Changes to an antibody Fv against ribosomal protein uL18

Our target is large ribosomal subunit protein uL18 from Mycobacterium tuberculosis: MAQSVSATRRISRLRRHTRLRKKLSGTAERPRLVVHRSARHIHVQLVNDLNGTTVAAASSIEADVRGVPGDKKARSVRVGQLIAERAKAAGIDTVVFDRGGYTYGGRIAALADAARENGLSF

Our starting Fv, numbered sequentially along each chain, is: VH: EVQLVQSGAEVKKPGSSVKVSCKASGGSFRMNIISWVRQAPGQGLEWMGGILSLLDIINYAQKFQGRVTITADESTSTAYMELSSLRSEDTAVYYCARYEFGKGGSYPSWGQGTLVTVSS VL: NFMLTQPHSVSESPGKTVTISCTRSSGNSGDSGVYWYQQRPGSAPTTVIYRDDKRPSGVPDRFSGSIDSSSNSASLTISGLKTEDEADYYCQSWDDNLNSGVFGGGTKLTVL

Co-folded model of the target and the binder:
């Protein structure tokens, strides 16, 4: 048990180091807007990397987004609008955009442009 | 109080084109989906296509691919549907419908319709 | 590709309840939002149900929508029927394979 606790702490430090080295860093005042995309869906989170918390999230799985009468790009526009609204409700107006290793275009561009149209700066 | 106002009725000859306008008032035009739906006399509603202006995201029904062109002009908040190579079976009332994301605009509102008559 | 099938017509007496079905031929009815439109003779359609079961402001609460997964269908239910409810009713849903809005064939409601 003592060795397990030590190993856990070391693994956590290594993960923090790796993450900081590989990724843009989000703060409470300027969280990281990170995108995750699959064939069917798109998800986005606002992350405070300093304390490891998610400030807000939005996803195309949500009923309101599923109801959009349009293609996956149009649904991504709604996800972008939602995350901007939720960011505003949390007092956030500026973010660091992390496109998750995806090429900027298509659904990612739709999400990002909608978020900007609805008041997020990045 | 969102309103859609469409252009007036038209009489066209076979082989010509028609361009119907749909002016949207209120709300953010860029965040609207404008769809085009037609209804032939005595028939049901038929979806033709739609546009989301933010990134010019445009979709057409397969049946009309190659004959329909949907555009939008943000400066006038107006969407257009142009149907070419008209046939008598294209005689219909053409509707635009607006879907605005978010609060009270989360469902389609409909324009008054534009009768297009194609007569030989 | 899916089709939405509605009964051609339904009728019922004032004060009673009618249900109009919208059966999806493939996939699941809950995968996309289902919309219901009312069209009175000579008029443009109006939305009476959006996203399966939601009512626009101004639509009476006697209009309701539901999804039945077992029959792969959506339903529009109108209780306390009034003569002004006499109209054509259409369902609509989005087809992600065709990137198209699909309409049902429409149902003529007669209130006798």
């Amino acid at each position: 048990m003592a060795q397990s606790v030590s190993a856990t702490r070391r693994i956590s430090r290594l993960r923090r180091h790796t993450r900081l080295r590989k990724k843009l860093s989000g703060t409470a005042e300027r969280p990281r807007l990170v995108v995750h995309r699959s064939a069917r869906h798109i998800h986005v989170q606002l992350v405070n990397d300093l304390n490891g918390t998610t400030v807000a999230a939005a996803s195309s799985i949500e009923a309101d987004v599923r109801g959009v009468p349009g293609d996956k790009k149009a649904r991504s526009v709604r996800v972008g609008q939602l995350i901007a609204e939720r960011a505003k409700a949390a007092g956030i107006d500026t973010v660091v955009f992390d496109r998750g290793g995806y090429t900027y275009g298509g659904r990612i561009a739709a999400l990002a442009d909608a978020a900007r149209e609805n008041g997020l700066s990045f | 109080e969102v309103q859609l106002v469409q252009s007036g009725a038209e009489v066209k000859k076979p082989g010509s084109s028609v361009k119907v306008s749909c002016k949207a008032s209120g709300g953010s035009f860029r965040m609207n989906i404008i769809s085009w739906v037609r209804q032939a006399p005595g028939q049901g509603l038929e979806w033709m296509g739609g546009i989301l202006s933010l990134l010019d995201i445009i979709n057409y029904a397969q049946k009309f691919q190659g004959r329909v062109t949907i555009t939008a002009d943000e400066s006038t908040s107006t969407a257009y549907m142009e149907l070419s190579s008209l046939r008598s079976e294209d005689t219909a009332v053409y509707y635009c419908a607006r879907y605005e994301f978010g609060k009270g605009g989360s469902y389609p509102s409909w324009g008054q319709g534009t009768l297009v008559t194609v007569s030989s | 590709n899916f089709m939405l099938t509605q009964p051609h017509s339904v009728s019922e007496s004032p004060g009673k309840t009618v249900t109009i079905s919208c059966t999806r031929s493939s996939g699941n009815s809950g995968d996309s939002g289902v919309y219901w439109y009312q069209q009175r003779p000579g008029s443009a359609p109006t939305t009476v149900i959006y996203r399966d079961d939601k009512r626009p402001s101004g639509v009476p609460d006697r209009f309701s929508g539901s999804i039945d997964s077992s029959s792969n269908s959506a339903s529009l239910t109108i209780s306390g029927l009034k003569t002004e409810d006499e109209a054509d009713y259409y369902c609509q849903s989005w087809d992600d394979n065709l990137n198209s809005g699909v309409f049902g064939g429409g149902t003529k409601l007669t209130v006798l």

Every structure and binding effect here comes from computation, not from measurement.

1. Carrying lysine in place of both Gly33 and Arg51 and asparagine in place of Trp94, all light-chain changes, the binder is predicted to bind far more weakly than the parent sequence. In the parent, Gly33 makes a backbone hydrogen bond with target Arg66, Arg51 a salt bridge with target Asp64, and Trp94 lies along target Pro69 to Asp71. The mutant cannot be placed reliably on the target, so we cannot tell which change matters.

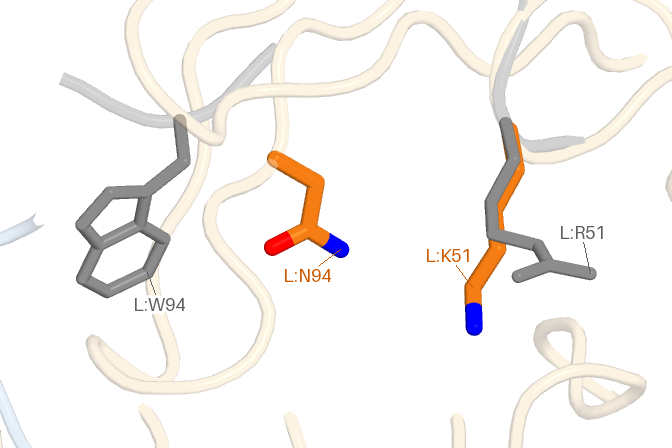
Light-chain Trp94 to asparagine and Arg51 to lysine, with the old binder laid onto the new pose, old side chains gray, new ones orange, and no target residue (otherwise blue) near enough to draw. Dashes in these pictures mark polar contacts in a single prediction; the description keeps to bonds found in a majority of the models.

2. The mutant with serine in place of heavy-chain Arg30 and threonine in place of light-chain Asn99 is predicted to be strongly affinity-lowering. Arg30 forms a salt bridge with target Glu117, whereas Asn99 only grazes target Asp71. Losing the charge pair is the likelier cause, though we have no dependable structure to check.

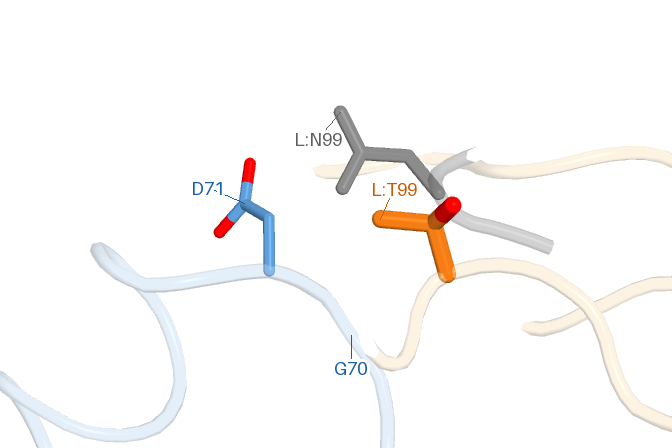
Light-chain Asn99 to threonine, beside target Gly70 and Asp71.

3. With tyrosine introduced in place of both light-chain Arg51 and light-chain Trp94, predicted affinity falls sharply. No clear binding mode emerges. Tyrosine cannot supply the positive charge that Arg51 offers target Asp64, which may be the trouble, but the ring beside target Pro69 changes at the same time.

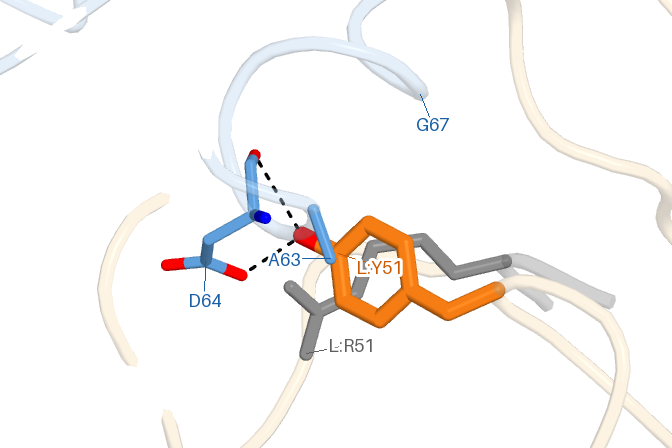
Light-chain Arg51 to tyrosine, with target Ala63, Asp64 and Gly67.

4. Carrying tyrosine in place of heavy-chain Met31 and isoleucine in place of light-chain Trp94, the binder forms a much weaker modelled interaction than the parent sequence. Flexible Met31 rests against target Val77, Gln81 and Glu117, where a rigid ring may fit poorly, and isoleucine cannot repeat tryptophan's hydrogen bond to the backbone of target Gly70. The mutant's placement is uncertain, so either change could be responsible.

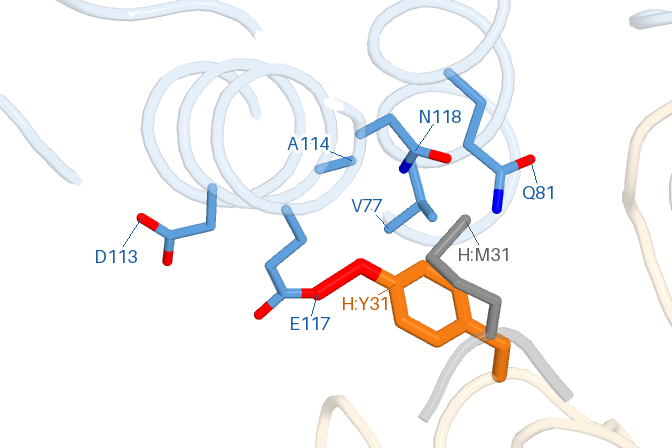
Heavy-chain Met31 to tyrosine, near target Val77, Gln81 and Glu117.

5. The mutant with lysine in place of heavy-chain Gly104 and alanine in place of light-chain Gly33 is computed to be affinity-enhancing. Position 104 has no steady contact before or after, and Ala33 trades a backbone hydrogen bond with target Arg66 for a faint touch on Arg66 and Gly67. Light-chain Asp52, however, gains a salt bridge with that arginine, so the benefit may be indirect. This mutant becomes the parent sequence.

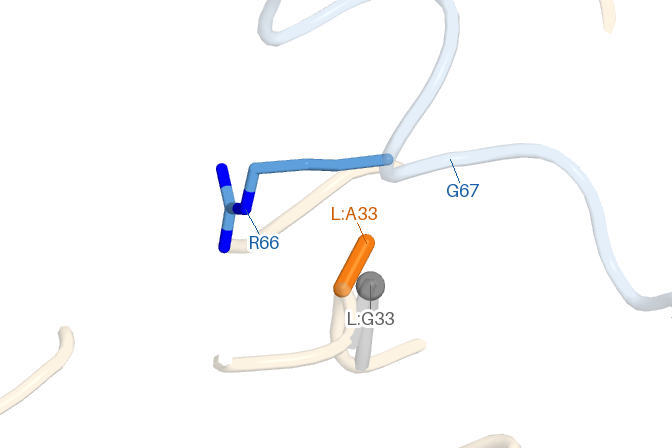
Light-chain Gly33 to alanine, beside target Arg66 and Gly67.

6. With aspartate in place of heavy-chain Glu100, leucine in place of heavy-chain Phe101 and asparagine in place of light-chain Ser32, predicted affinity holds about steady. Leu101 keeps the ring's packing against target Val68 and Val77 and loses that against Arg78 and Gln81, but adds a backbone hydrogen bond to Arg78, perhaps an even trade. Asp100 has no lasting contact, and Asn32 only brushes the target. We keep the parent.

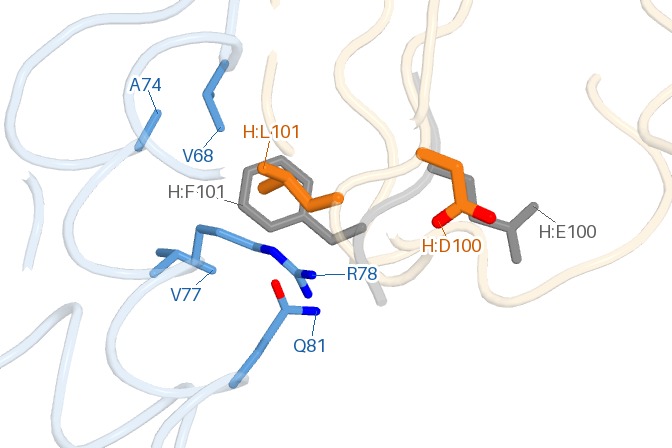
Heavy-chain Phe101 to leucine and Glu100 to aspartate, with target Val68, Val77, Arg78 and Gln81.

7. Carrying leucine in place of heavy-chain Tyr99 and tyrosine in place of light-chain Asp52, the binder is expected to bind far more weakly than the parent sequence. We remove both an aromatic ring lying against target Val68 and Pro69 and the charge paired with target Arg66. Either loss could hurt, and the modelled complex is too uncertain to separate them.

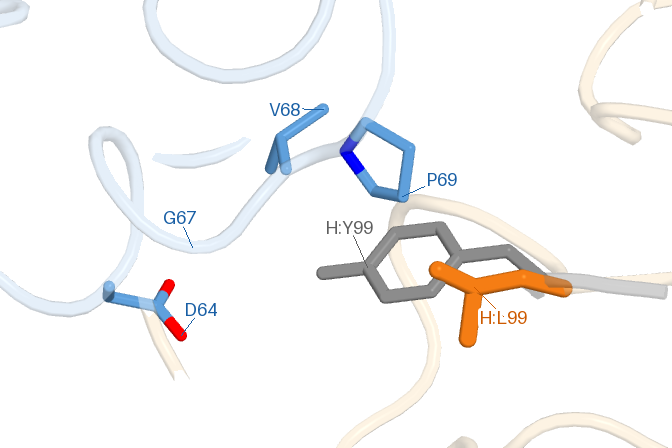
Heavy-chain Tyr99 to leucine, near target Gly67, Val68 and Pro69.

8. The mutant with asparagine in place of heavy-chain Gly102 and isoleucine in place of light-chain Gly101 is predicted to be affinity-preserving. Asn102 only skims target Arg78, much as glycine does, while Ile101 newly reaches target Pro69. Hydrogen bonds appear elsewhere, to target Gly67 and Gln81, but light-chain Asp52 loses its salt bridge. Gains and losses seem to cancel, and the parent stays.

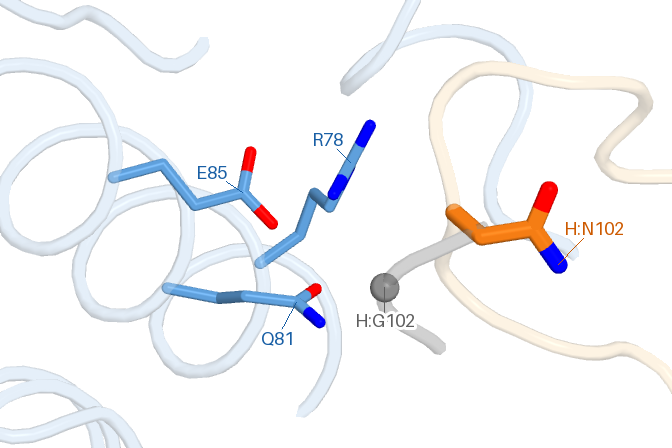
Heavy-chain Gly102 to asparagine, with target Arg78, Gln81 and Glu85.

9. With phenylalanine in place of heavy-chain Leu52 and isoleucine in place of heavy-chain Leu55, computed affinity drops steeply. Both leucines sit against target helices, Leu52 on Ala74 and Val77, and Leu55 on Ala110 and Asp113. The replacements are still hydrophobic, so shape may be the problem, although no trustworthy structure shows it.

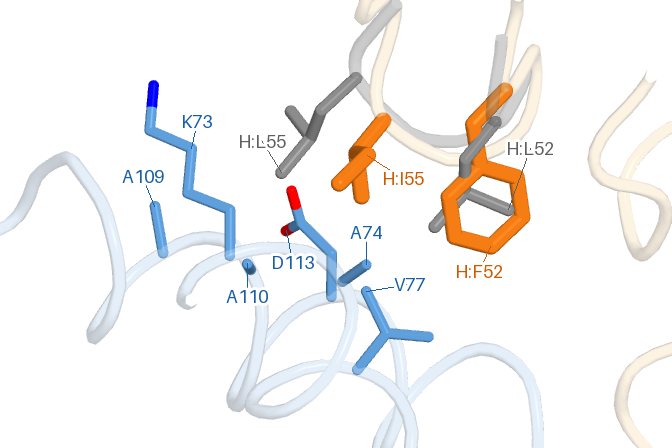
Heavy-chain Leu52 to phenylalanine and Leu55 to isoleucine, with target Ala74, Val77, Ala110 and Asp113.

10. Carrying phenylalanine in place of heavy-chain Tyr99, aspartate in place of heavy-chain Gly105 and isoleucine in place of light-chain Ser29, the binder forms a slightly weaker predicted interaction than the parent sequence. Phe99 still covers target Val68 and Pro69, and the other two positions make no steady contact in either form. Nearby, light-chain Asp31 loses a backbone hydrogen bond to target Arg66, and light-chain Arg51 shifts its packing from target Asp64 to Ala63. These small shifts offer no clear cause.

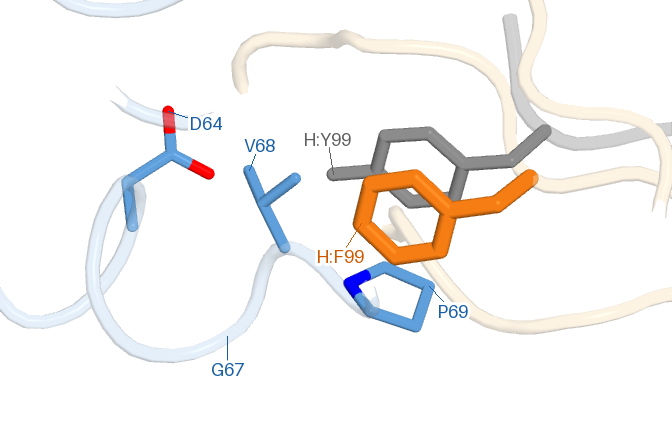
Heavy-chain Tyr99 to phenylalanine, near target Gly67, Val68 and Pro69.

11. The mutant with arginine in place of heavy-chain Leu54 and lysine in place of light-chain Asp52 is computed to be severely affinity-lowering. Its binding geometry is unresolved, but the parent suggests two reasons. Arginine brings a charge to where leucine packs against target Val77, Asp113 and Ala114, and lysine turns the partner of target Arg66 into a like charge.

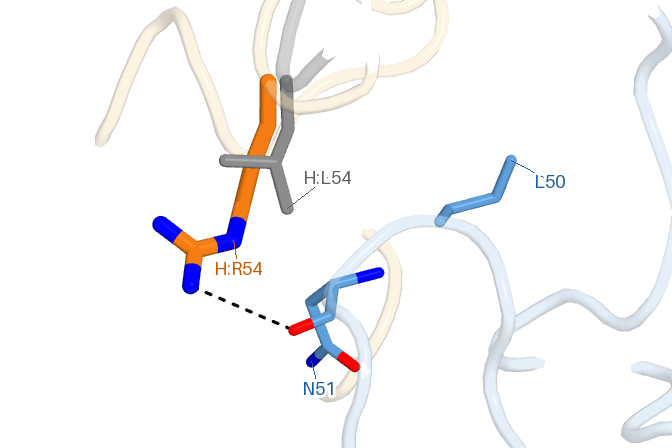
Heavy-chain Leu54 to arginine, with the old binder laid onto the new pose and target Leu50 and Asn51 drawn.

12. With histidine in place of heavy-chain Gly102 and aspartate in place of light-chain Ala33, predicted affinity is essentially unchanged. Both old residues touch the target only lightly. Now His102 hydrogen-bonds to target Asn118, and Asp33 forms a salt bridge with target Arg66 and a hydrogen bond to the backbone of target Gly67. But light-chain Asp31 and Asp52 lose their bonds to that arginine, so it may simply be exchanging partners. The parent stays.

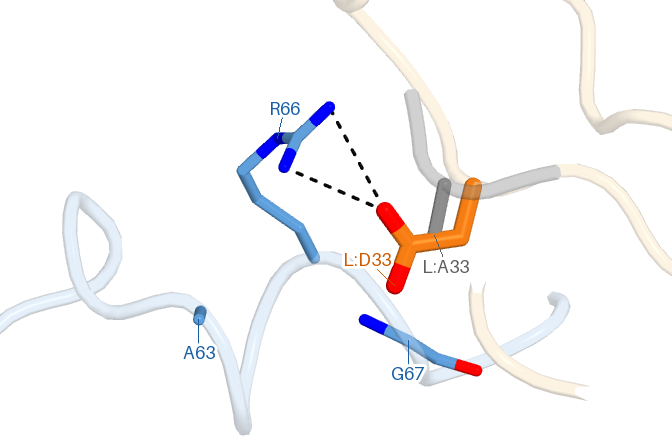
Light-chain Ala33 to aspartate, beside target Ala63, Arg66 and Gly67.

13. Carrying valine in place of heavy-chain Leu54 and glutamate in place of light-chain Gly30, the binder is predicted to hold the target far more weakly than the parent sequence. The shorter valine keeps target Val77 but no longer reaches Asp113 or Ala114. Glu30 gains a backbone hydrogen bond to target Arg66 as light-chain Asp31 loses one, and some packing against target Gly67 and Gln81 goes too. An underfilled site at position 54 is a plausible cause, though not an isolated one.

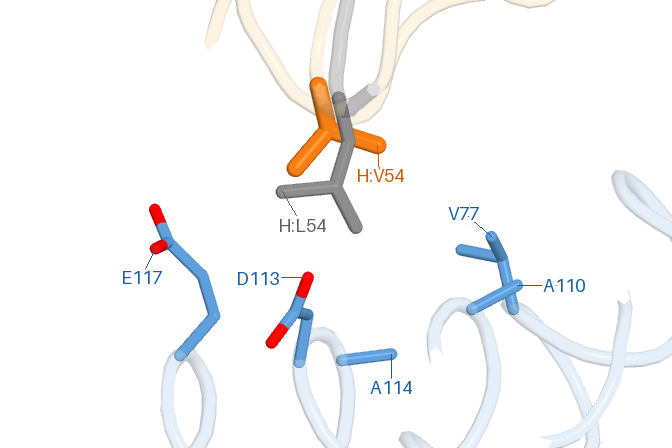
Heavy-chain Leu54 to valine, with target Val77, Asp113 and Ala114.

14. The mutant with arginine in place of heavy-chain Ser53 and glycine in place of both heavy-chain Lys104 and light-chain Ala33 is expected to be strongly affinity-lowering. The glycines restore the starting residues, yet this mutant, unlike the start, has no well-defined interface. That points to Arg53. Ser53 makes no steady target contact, so perhaps the larger residue disturbs the loop carrying heavy-chain Leu52, Leu54 and Leu55.

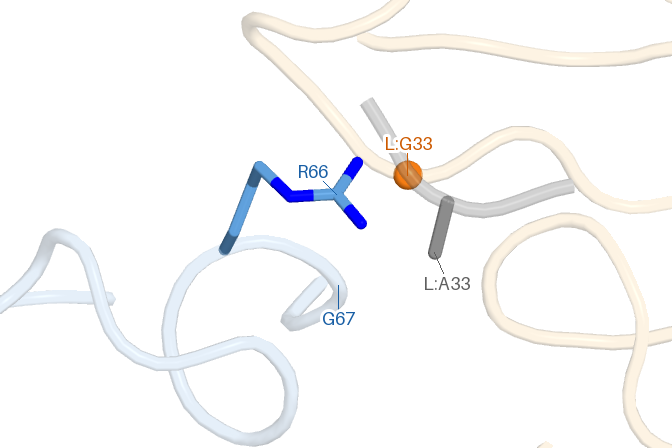
Light-chain Ala33 to glycine, beside target Arg66 and Gly67.

15. With phenylalanine in place of heavy-chain Leu54 and histidine in place of heavy-chain Tyr107, predicted affinity rises. Phe54 keeps leucine's contacts with target Val77, Asp113 and Ala114 and extends to Glu117, while position 107 has no steady contact either way. Elsewhere, packing is added at target Gly67, Lys72 and Ala74, and some contact with Arg66 and Gln81 is lost. Fuller coverage of the helices by the ring probably helps, though His107 may contribute. We carry both changes forward.

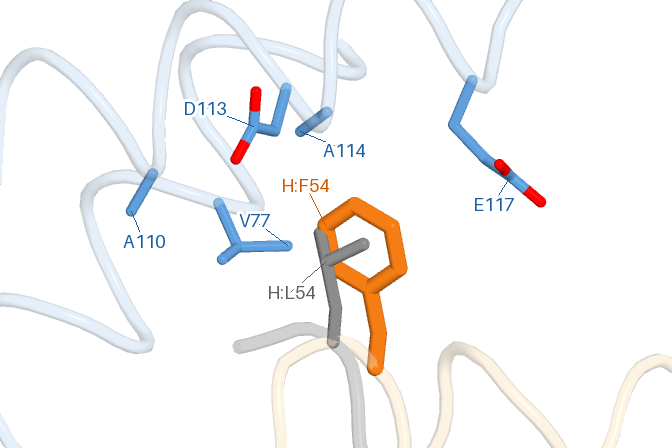
Heavy-chain Leu54 to phenylalanine, with target Val77, Asp113, Ala114 and Glu117.

16. Carrying isoleucine in place of Leu52, aspartate in place of Ile57 and phenylalanine in place of Tyr99, all heavy-chain changes, the binder forms a weaker modelled interaction than the parent sequence. Ile52 keeps target Ala74 but exchanges Val77 for Lys73. Asp57 replaces packing with a salt bridge to target Lys73, yet sits close to the like charge of target Asp71. Phe99 loses target Gly67. Repulsion and lost packing together may outweigh the new charge pair.

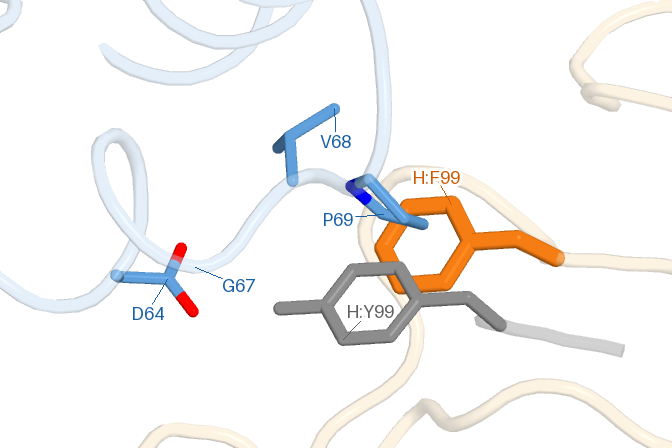
Heavy-chain Tyr99 to phenylalanine, with target Asp64, Gly67, Val68 and Pro69.

17. The mutant with leucine in place of heavy-chain Phe101, serine in place of heavy-chain Gly102 and asparagine in place of light-chain Ser32 is predicted to be slightly affinity-enhancing. Leu101 retains target Val68, Arg78 and Gln81, adding Val77 and a backbone hydrogen bond to Arg78. Ser102 gains a hydrogen bond to target Gln81, and position 32 switches its bonding from target Arg66 to Arg75. Leu101 and Asn32 also appear in the neutral mutant 6, so the edge may come from the serine or the different background. This becomes the parent sequence.

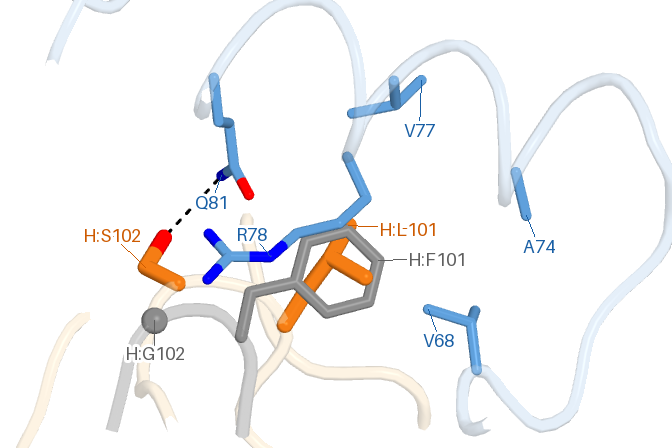
Heavy-chain Phe101 to leucine and Gly102 to serine, with target Val68, Val77, Arg78 and Gln81.

18. With glutamate in place of heavy-chain Lys104 and valine in place of light-chain Trp94, computed affinity stays about level. Glu104 gives up the salt bridge that lysine makes with target Glu85 in this parent, and Val94 keeps target Pro69 but loses Gly70 and Asp71. New contacts may compensate, including a backbone hydrogen bond from heavy-chain Gly105 to target Asp64. Tryptophan is thus dispensable here, which cautions us against blaming its loss alone for mutants 1, 3 and 4. We keep the parent.

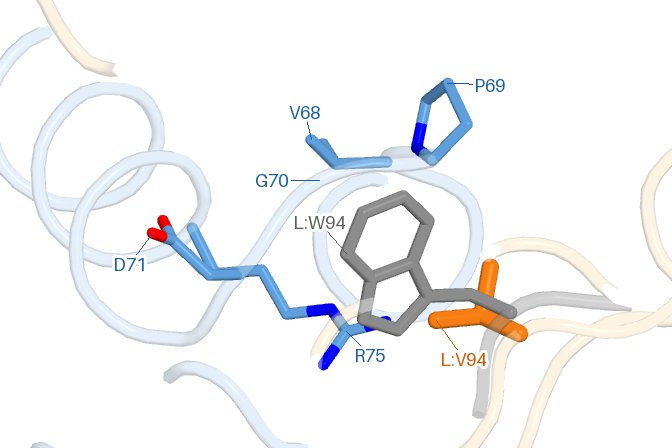
Light-chain Trp94 to valine, near target Pro69, Gly70 and Asp71.

The best design overall is mutant 17, predicted to bind far better than the start: VH: EVQLVQSGAEVKKPGSSVKVSCKASGGSFRMNIISWVRQAPGQGLEWMGGILSFLDIINYAQKFQGRVTITADESTSTAYMELSSLRSEDTAVYYCARYELSKKGSHPSWGQGTLVTVSS VL: NFMLTQPHSVSESPGKTVTISCTRSSGNSGDNAVYWYQQRPGSAPTTVIYRDDKRPSGVPDRFSGSIDSSSNSASLTISGLKTEDEADYYCQSWDDNLNSGVFGGGTKLTVL

It carries heavy-chain Phe54, Leu101, Ser102, Lys104 and His107 with light-chain Asn32 and Ala33, and its interface is modelled with confidence.

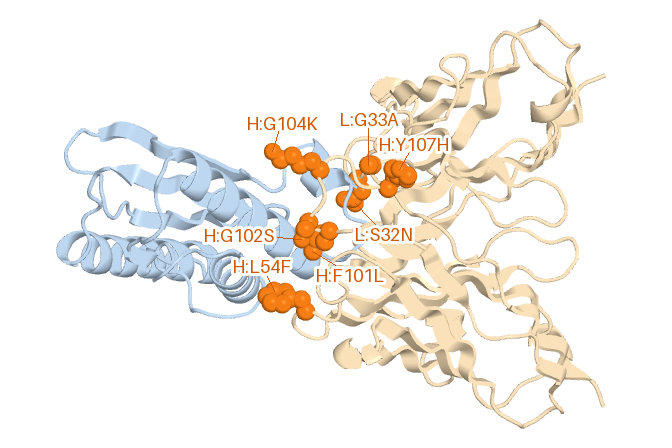
The whole final complex, with the target pale blue, the binder pale orange and the side chains that differ from the start as orange spheres.

So what does this target want from a binder? Against its helices, around Ala74, Val77, Ala110 and Ala114, the predictions favor well-fitted hydrophobic heavy-chain residues: leucines at 52 and 55, phenylalanine at 54 and isoleucine at 57. Along the target loop at Val68 and Pro69, they favor heavy-chain Tyr99, with leucine or phenylalanine at heavy-chain 101 and a serine beside it to reach target Gln81. Light-chain Trp94 covers the same loop, though valine serves in one background.

Around that packing, the predictions favor complementary charges: heavy-chain Arg30 for target Glu117, light-chain Arg51 for target Asp64, and light-chain Asp52 and the untested Asp96 for target Arg66 and Arg75. They argue against removing those charges, and against arginine at heavy-chain 53, valine or arginine at heavy-chain 54, and an acid beside target Asp71. Since the changes come in combinations, these preferences remain inferences, but they suggest that an added polar contact gains little when it displaces another or costs hydrophobic fit.